The target was a DsrE family protein with this sequence: MMRVMGITLADRSFERAHHAFVLAAGALALGREVVLFGGGLSVAALCRDWSSLDDVGLDQMFQSRGVAGFETLRSAIFELGGEVLACEAGMKASGLTQADLCPSVRICGVTTFLERTIDAQILSL

The starting binder was a nanobody of 115 residues: QLQLVESGGGLVQAGGSMRLSCAASRNSVFLAVGWHRQAPGKQRELVAKIIGDRTSYADSVKGRFTISRDNTKNTVYLQMNSLKVEDTAVYYCAAKGLFTTDDYWGQGTQVTVSS

This is the structural model for those sequences.
């Protein structure tokens, strides 16, 4: 069984979130288990409405050049069975609740992420 | 250059079995992989599709065909059982890219089911 991949995000960057999704989807497609944790203000990337991210106009530009868009990559992560976690503190800091999140996203503390990723390969973006 | 290569086709008697393989020319990841077929004088039709662990099938092949994936070999299989003369067609492997909007098609492999 391959090592779990743990991925963390921390800010409102569209491009960092998009790339984190590329890494998560890629690892899942190779058969690895993935735990993706949106810390801090990055919880915005896990919302149904992600328009509050910085530089969201890049999404249209990416798709016009044949690159998979934000929604496509995020949907692939859910479809491939990725575990997606939103930091409770980040949700409070952003004034968000479970109703704002994509349905499959769980709200948890950072200790849940750390427990789930013991001995995992960790990528922080 | 990423290419899809089908193999495993040929001649088989009705009631028989055959397994088709679809391999990518290099290590690549796809969102979805599917098998399509085109019989003489007919439109190309989707036969089976796999996305992650989920599979779906055309009504005409349910219970007889099984699509599966071996990620260690980067290969998708179509196991065809209880073959009928009407399954005779050119079978094409197709894939939708995970990181791009590109679609990929193989060249096709002939399956002929004789009575």
């Amino acid at each position: 069984m391959m090592r779990v991949m743990g991925i963390t995000l921390a800010d409102r960057s569209f491009e960092r979130a998009h790339h984190a999704f590329v890494l998560a989807a890629g690892a899942l497609a190779l058969g690895r288990e993935v735990v993706l944790f949106g810390g801090g203000l990055s919880v915005a990337a896990l919302c149904r409405d992600w328009s509050s991210l910085d530089d969201v106009g890049l999404d249209q530009m990416f798709q016009s050049r044949g690159v998979a868009g934000f929604e496509t990559l995020r949907s692939a992560i859910f479809e491939l069975g990725g575990e997606v976690l939103a930091c409770e503190a980040g949700m409070k800091a952003s004034g968000l609740t479970q109703a704002d999140l994509c349905p499959s996203v769980r709200i948890c503390g950072v200790t849940t992420f750390l427990e789930r990723t013991i001995d995992a390969q960790i990528l922080s973006l | 250059q990423l290419q899809l290569v089908e193999s495993g086709g040929g001649l088989v008697q009705a009631g028989g079995s055959m397994r088709l393989s679809c391999a990518a020319s290099r290590n690549s990841v796809f969102l979805a992989v599917g098998w399509h077929r085109q019989a003489p004088g007919k439109q190309r039709e989707l036969v089976a599709k796999i996305i992650g662990d989920r599979t779906s099938y055309a009504d005409s092949v349910k219970g007889r065909f099984t699509i599966s994936r071996d990620n260690t070999k980067n290969t998708v299989y179509l196991q065809m059982n209880s073959l009928k003369v009407e399954d005779t067609a050119v079978y094409y492997c197709a894939a939708k890219g995970l990181f791009t909007t590109d679609d990929y098609w193989g060249q096709g492999t002939q399956v002929t089911v004789s009575s």

The site comprised the target's helical residues V22, A25, G26, A29, L30, Q63, T72, L73, A76, E79 and L80, together with its loop residues G66, V67, A68 and G81. Both chains are numbered sequentially, without an antibody numbering scheme. All structures were computer models, and every effect on binding was predicted from them rather than measured. Each mutant was made from, and compared with, the best design so far, called the reference.

The first replacement was L31D, in the binder's CDR1. The starting design had no reliable placement on the target, so no contacts could be assigned to L31. The mutant ranked far better and became the reference. D31 made no consistent contact with the target, however, and its contacts did not explain the gain.

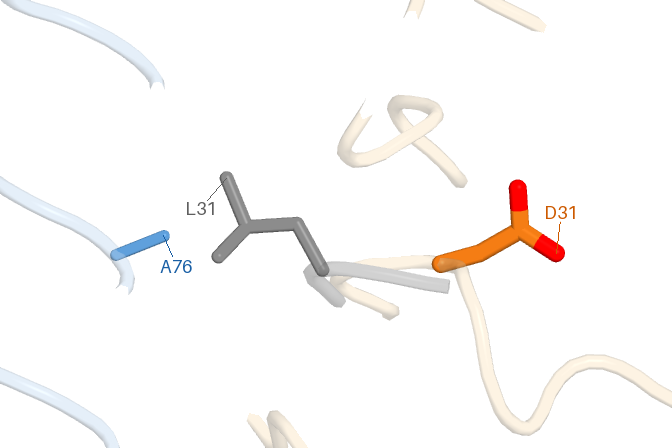
L31D is shown near target A76, with the old side chain in gray, the new one in orange and the target in blue. In every panel, a dashed line is a polar contact in that particular model; the text follows the consensus of the predictions, so the two can differ.

In CDR2, I51S was combined with R54Y. I51 had rested against target E79 and L80, and R54 against L80. The predicted effect was strongly negative, and the nanobody could no longer be placed with confidence. A small, polar serine may have left L80 uncovered, or the rigid tyrosine ring may have fitted poorly, but the two effects could not be separated.

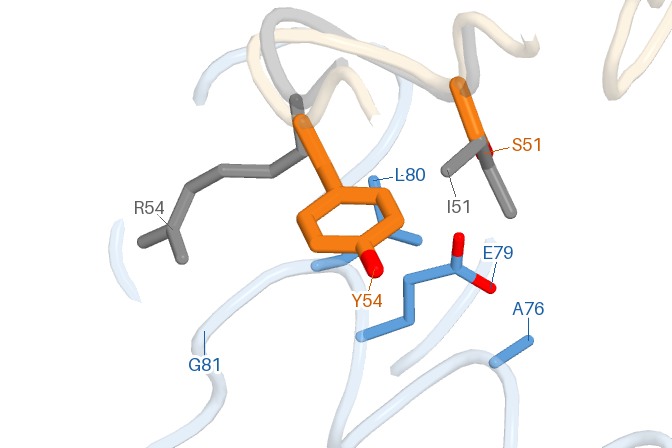
The I51S and R54Y mutant is laid onto the reference pose, beside target A76, E79, L80 and G81.

D53N removed the negative charge from a CDR2 residue that had no lasting contact with the target. This mutant ranked about level with the reference and was not kept. N53 likewise found no partner, suggesting that the charge here mattered little.

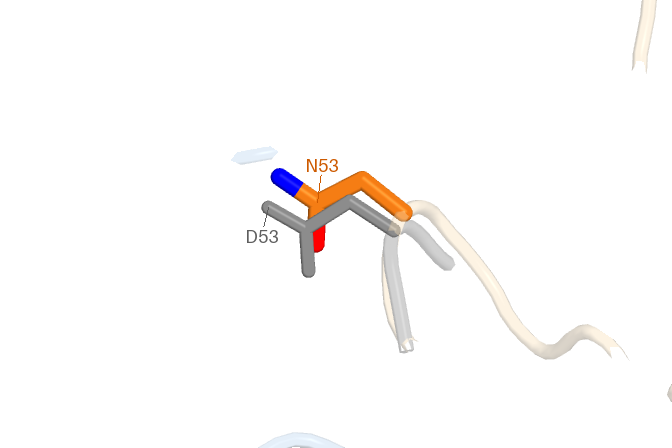
D53N is shown, with no target residue close enough to be drawn.

The next mutant paired S56R in CDR2 with F99V in CDR3. S56 had only grazed target E79, whereas F99 had lain against target V22, A25, G26 and L73 and formed a backbone-to-backbone hydrogen bond with A68. The pair was predicted to destabilize the complex greatly. R56 made no persistent contact, despite the acidic E79 nearby. V99 kept the hydrogen bond and the contacts with V22 and L73 but lost A25 and G26. Valine was probably too short to cover the helix surface exposed by those small residues, although S56R may have shared the blame.

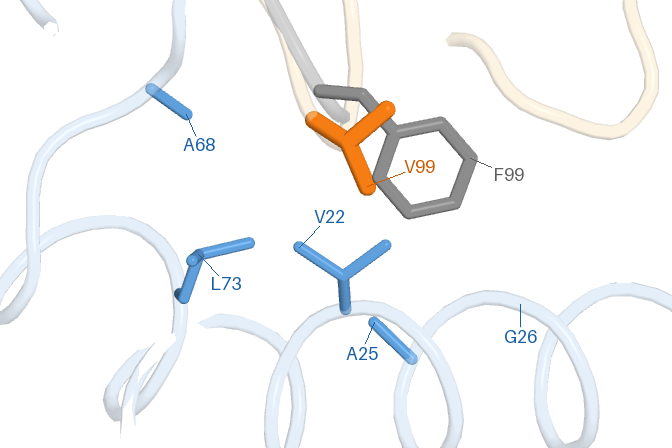
F99V is shown among target V22, A25, G26, A68 and L73.

S28I placed a branched, nonpolar side chain in CDR1, where the serine had made no regular contact with the target. The mutant came out ahead in the prediction and became the reference. I28 did not engage the target either, so any benefit was presumably indirect, perhaps through the shape of the loop.

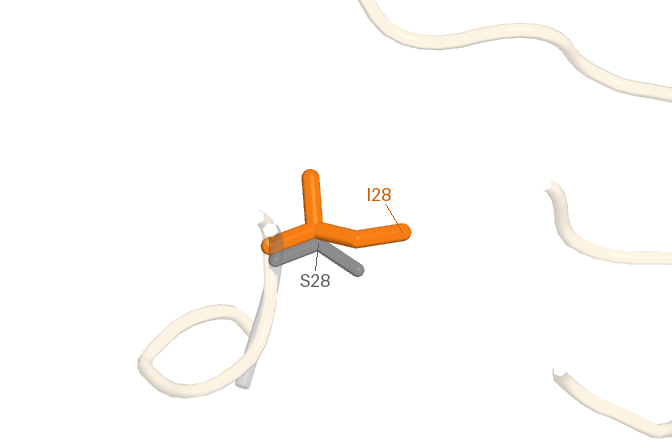
S28I is shown, with no target residue within drawing distance.

R54K exchanged one long, basic side chain for another at the CDR2 position that leaned on target L80. The predicted effect was neutral, and arginine was retained. Lysine also lay against L80, which suggested that the hydrocarbon stem of either residue could serve.

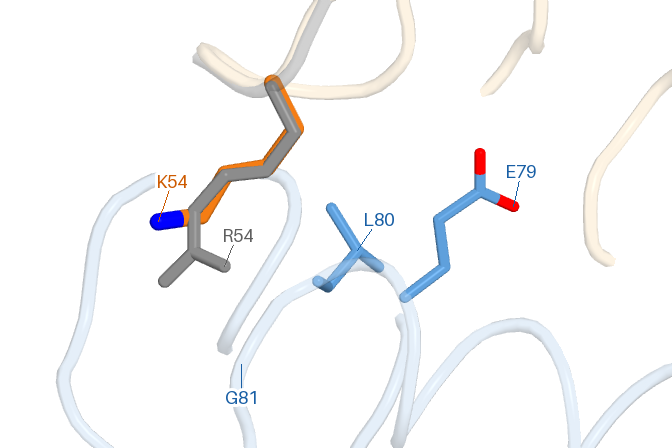
R54K is shown beside target E79, L80 and G81.

Two CDR1 replacements, V29T and D31L, were then made together. Binder V29 had brushed target A29 and L30, while D31 had no regular partner. The ranking hardly moved, and the reference stood. T29 kept the same light contacts and L31 made none, so the pair was tolerated even though it restored the original leucine.

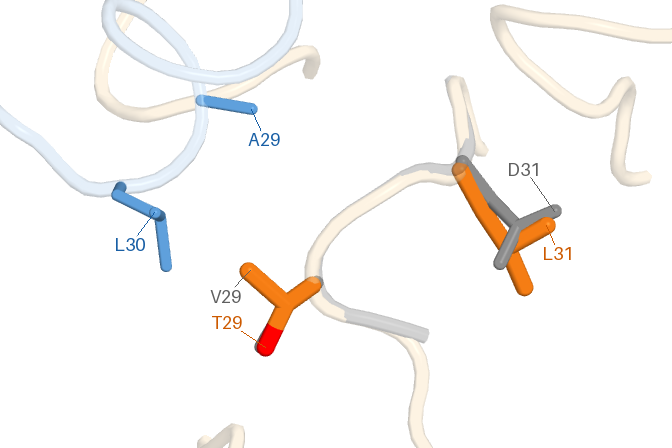
V29T and D31L are shown with target A29 and L30.

In CDR3, L98I was combined with T101S. L98 had loosely touched target A25, A29, A68, L73, A76 and L80. T101 had sat against target Q63 and G66, its backbone hydrogen-bonded to that of G66. The mutant was inferior by the score. I98 remained loosely placed, adding a faint contact with target T72. S101 held on to G66 but lost Q63, and binder F99 lost its packing against target L73. The missing threonine methyl group or the altered branching at position 98 could have been responsible.

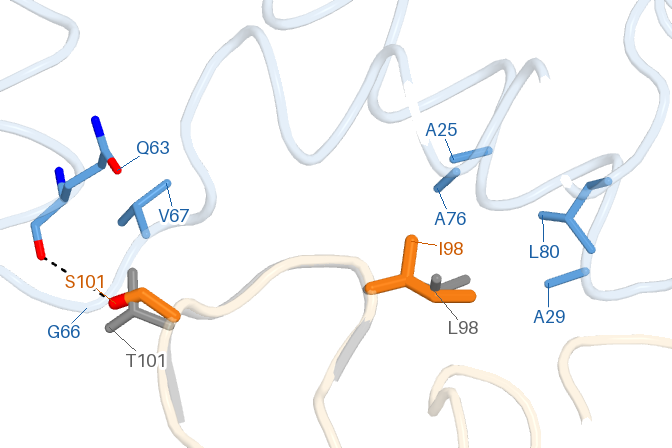
T101S and L98I are shown with target A25, A29, Q63, G66, V67, A76 and L80.

L98F put an aromatic ring in place of the same leucine, with its scattered light contacts. This mutant ranked worse. F98 pressed against target A29, A76 and L80, and binder V29 settled onto target A29, but binder F99 lost its contact with target G26. The larger ring may have gained its own packing at the expense of its neighbor's fit.

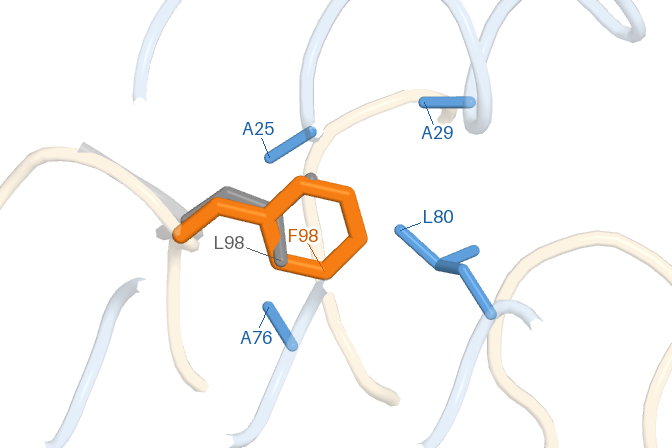
L98F is shown among target A25, A29, A76 and L80.

D31L was next made alone, at the CDR1 position where aspartate still had no consistent target contact. The prediction was essentially unchanged, and D31 stayed. L31 also lay clear of the target, and binder F99 lost its packing on target L73 without evident cost. Aspartate thus appeared dispensable once I28 was present, despite the large early gain from L31D.

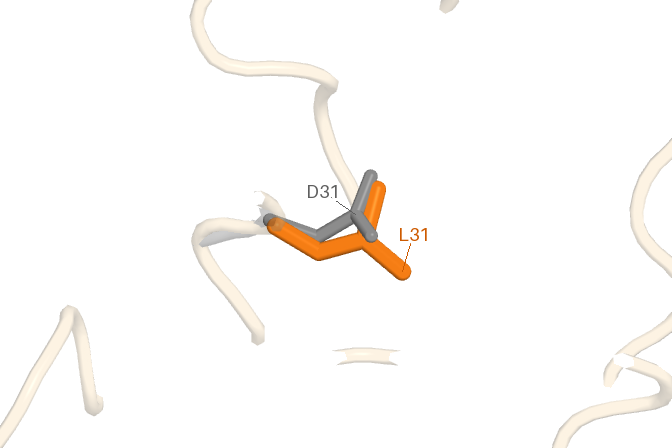
D31L is shown, with no target residue near enough to appear.

F30K introduced a charge into CDR1, where the phenylalanine had covered target G26, A29 and L30. The mutant came out far behind in the prediction. K30 made no stable contact, and a new hydrogen bond from binder R54 to the backbone of target L80 did not compensate. This nonpolar patch probably offered the lysine charge nothing in exchange for the water it would have had to shed.

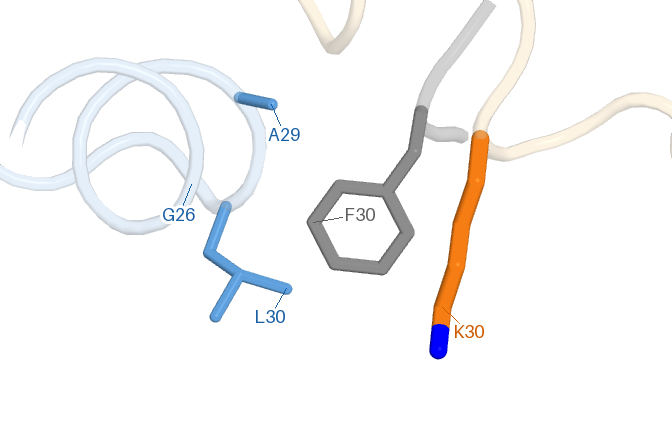
F30K is shown with target G26, A29 and L30.

G97S and D103E altered two CDR3 residues, neither of which had held a contact with the target. Together they were predicted to stabilize the complex, and both entered the reference. Neither new side chain engaged the target, and binder F99 actually lost its packing against target A25 and L73. The contacts therefore gave no explanation, although replacing a flexible glycine might have helped to order the loop.

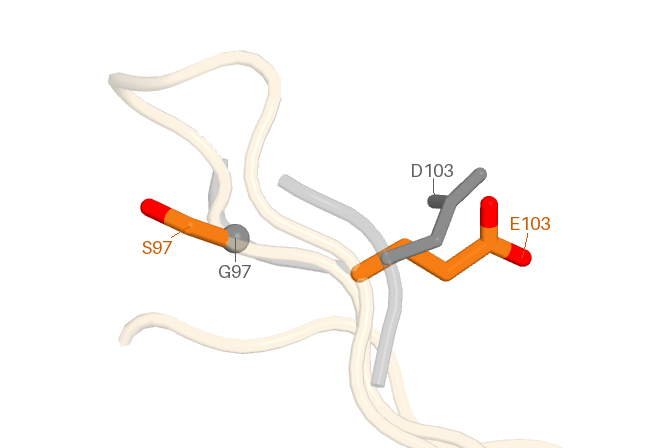
G97S and D103E are shown, with no target residue close enough to include.

V29W in CDR1 was then paired with L98I in CDR3. Binder V29 had lightly met target A29 and L30, and L98 had skimmed target A25, A29, A68, L73 and A76. The predicted effect was negative. For all its bulk, W29 only grazed target A29, while I98 again added a faint contact with target T72. Both mutants containing L98I had fallen behind, which cast suspicion on isoleucine without isolating its effect.

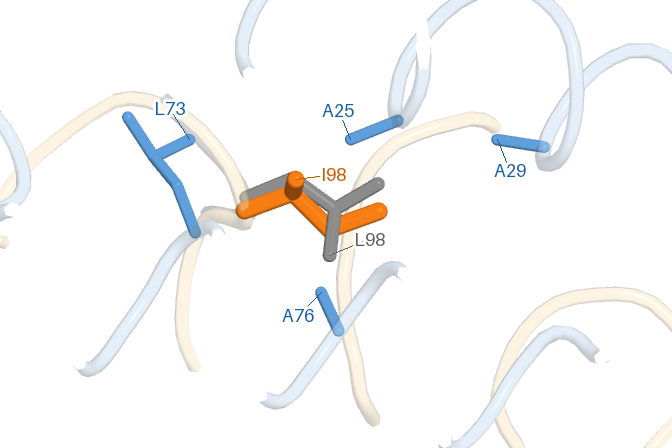
L98I is shown among target A25, A29, L73 and A76.

R54G removed the CDR2 side chain that rested on target L80. The mutant ranked worse than the reference. G54 lost the contact, although binder V29 gained packing on target A29 and binder F99 on target A25. Since lysine had been tolerated, the position seemed to need a side chain long enough to reach L80, and glycine may also have loosened the loop.

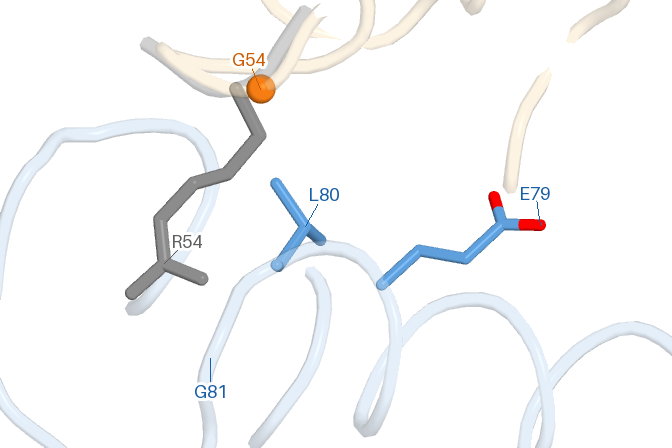
R54G is shown beside target E79, L80 and G81.

F30I and R54M put aliphatic side chains into CDR1 and CDR2. F30 had lain across target G26, A29 and L30, and R54 against target L80. By the score, this mutant was far inferior. M54 still reached L80, and binder L98 gained packing on target A25, but I30 kept only A29 and L30. Glycine leaves room for a flat ring to approach a helix backbone, so losing target G26 was a plausible cause, though the lost charge at binder position 54 could have contributed.

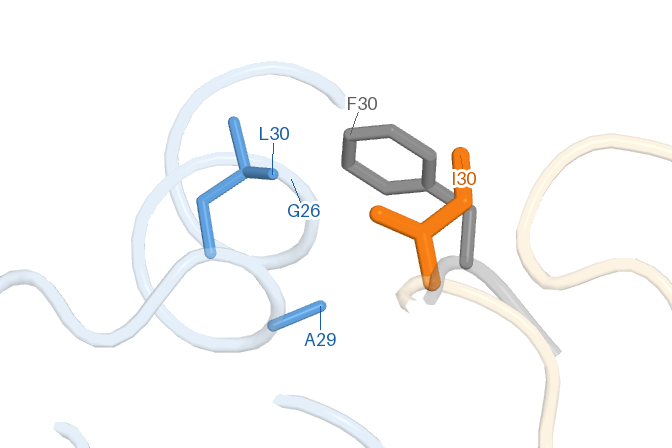
F30I is shown with target G26, A29 and L30.

R54K was tried again, now in the presence of S97 and E103, with the arginine still lying on target L80. It came out even in the prediction and was not adopted. Lysine preserved the contact, again suggesting that arginine's guanidinium group was not specifically required.

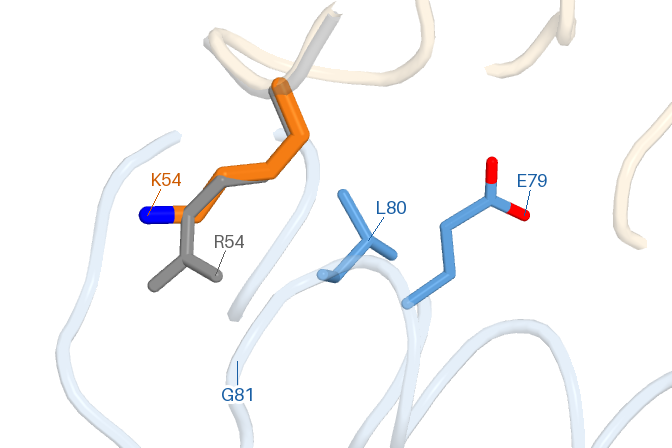
The repeated R54K replacement is shown near target E79, L80 and G81.

V29I slightly enlarged the CDR1 residue that brushed target A29 and L30. The predicted effect was negligible, and valine remained. I29 touched the same two residues just as lightly, as might be expected at the rim of an interface.

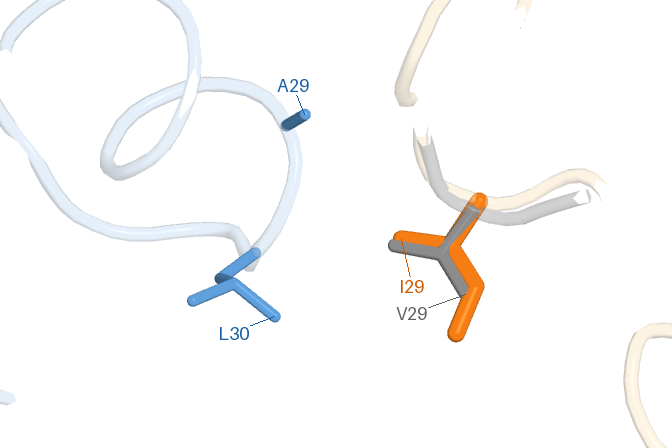
V29I is shown beside target A29 and L30.

T100V exchanged a hydroxyl for a methyl group in CDR3, where the threonine had glanced along target G66, V67 and A68. The replacement was predicted to destabilize the complex. V100 kept those light contacts and binder L98 gained packing on target A25, but binder T101 lost target Q63. Because the two side chains are nearly the same shape, the hydroxyl may have helped to position this stretch of the loop.

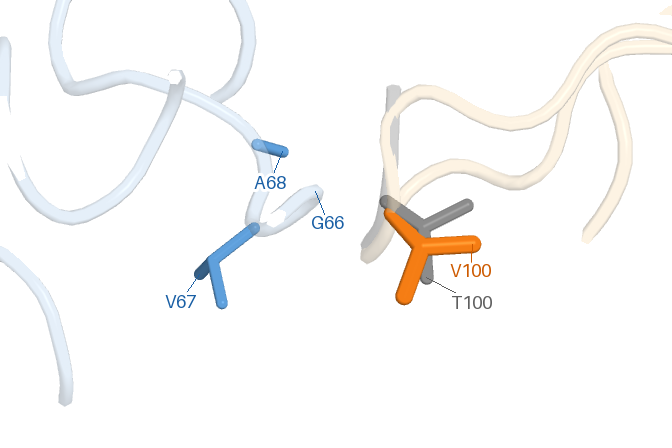
T100V is shown alongside target G66, V67 and A68.

S97A removed the hydroxyl from a CDR3 residue with no sustained target contact. The mutant ranked about the same, leaving the reference unchanged. A97 also stayed off the target, while binder F99 regained its packing on target A25 and L73. Neither the serine hydroxyl nor these two contacts appeared decisive.

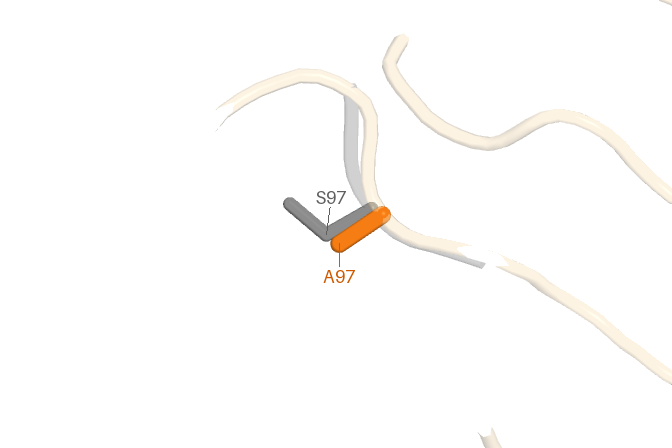
S97A is shown, with no target residue in drawing range.

The best design overall carried L31D, S28I, G97S and D103E. It ranked far better than the starting nanobody, and its interface was predicted with confidence. Its sequence was: QLQLVESGGGLVQAGGSMRLSCAASRNIVFDAVGWHRQAPGKQRELVAKIIGDRTSYADSVKGRFTISRDNTKNTVYLQMNSLKVEDTAVYYCAAKSLFTTDEYWGQGTQVTVSS

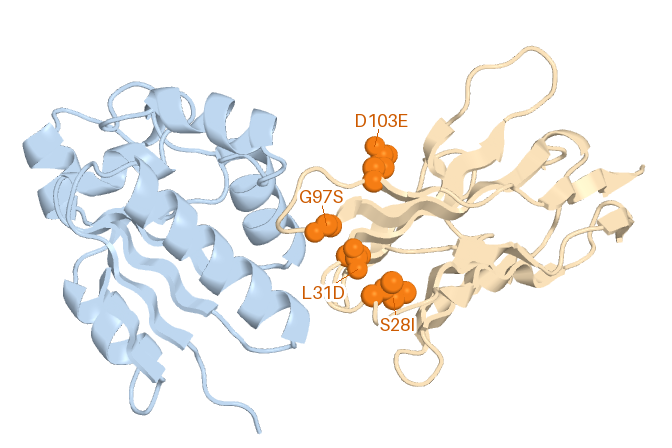
The whole final complex is shown with the target in pale blue, the binder in pale orange and the side chains that differ from the start as orange spheres.

For this target, the predictions favored a binder that covered the small and nonpolar helical residues with aromatic rings. Binder F30 lay on target G26, A29 and L30, and binder F99 on target V22 and G26. Every mutant in which either position lost G26 ranked lower. In CDR2, K49 formed a salt bridge with target E79, though it was never varied, and the nonpolar I51 lay against target E79 and L80. Binder position 54 did best with a long, basic side chain, arginine or lysine, reaching L80. In CDR3, the backbones of F99 and T101 hydrogen-bonded to target A68 and G66, respectively, and the favored loop had leucine at position 98 and threonines at 100 and 101.

The predictions argued against a charge at binder position 30, phenylalanine at 98, glycine at 54 and valine at 100. On the weaker evidence of paired replacements, they also disfavored smaller side chains at 30, 51 and 99. All the retained replacements lay at positions without consistent target contacts, so the favored course was to preserve the contacting residues and vary the loop positions around them.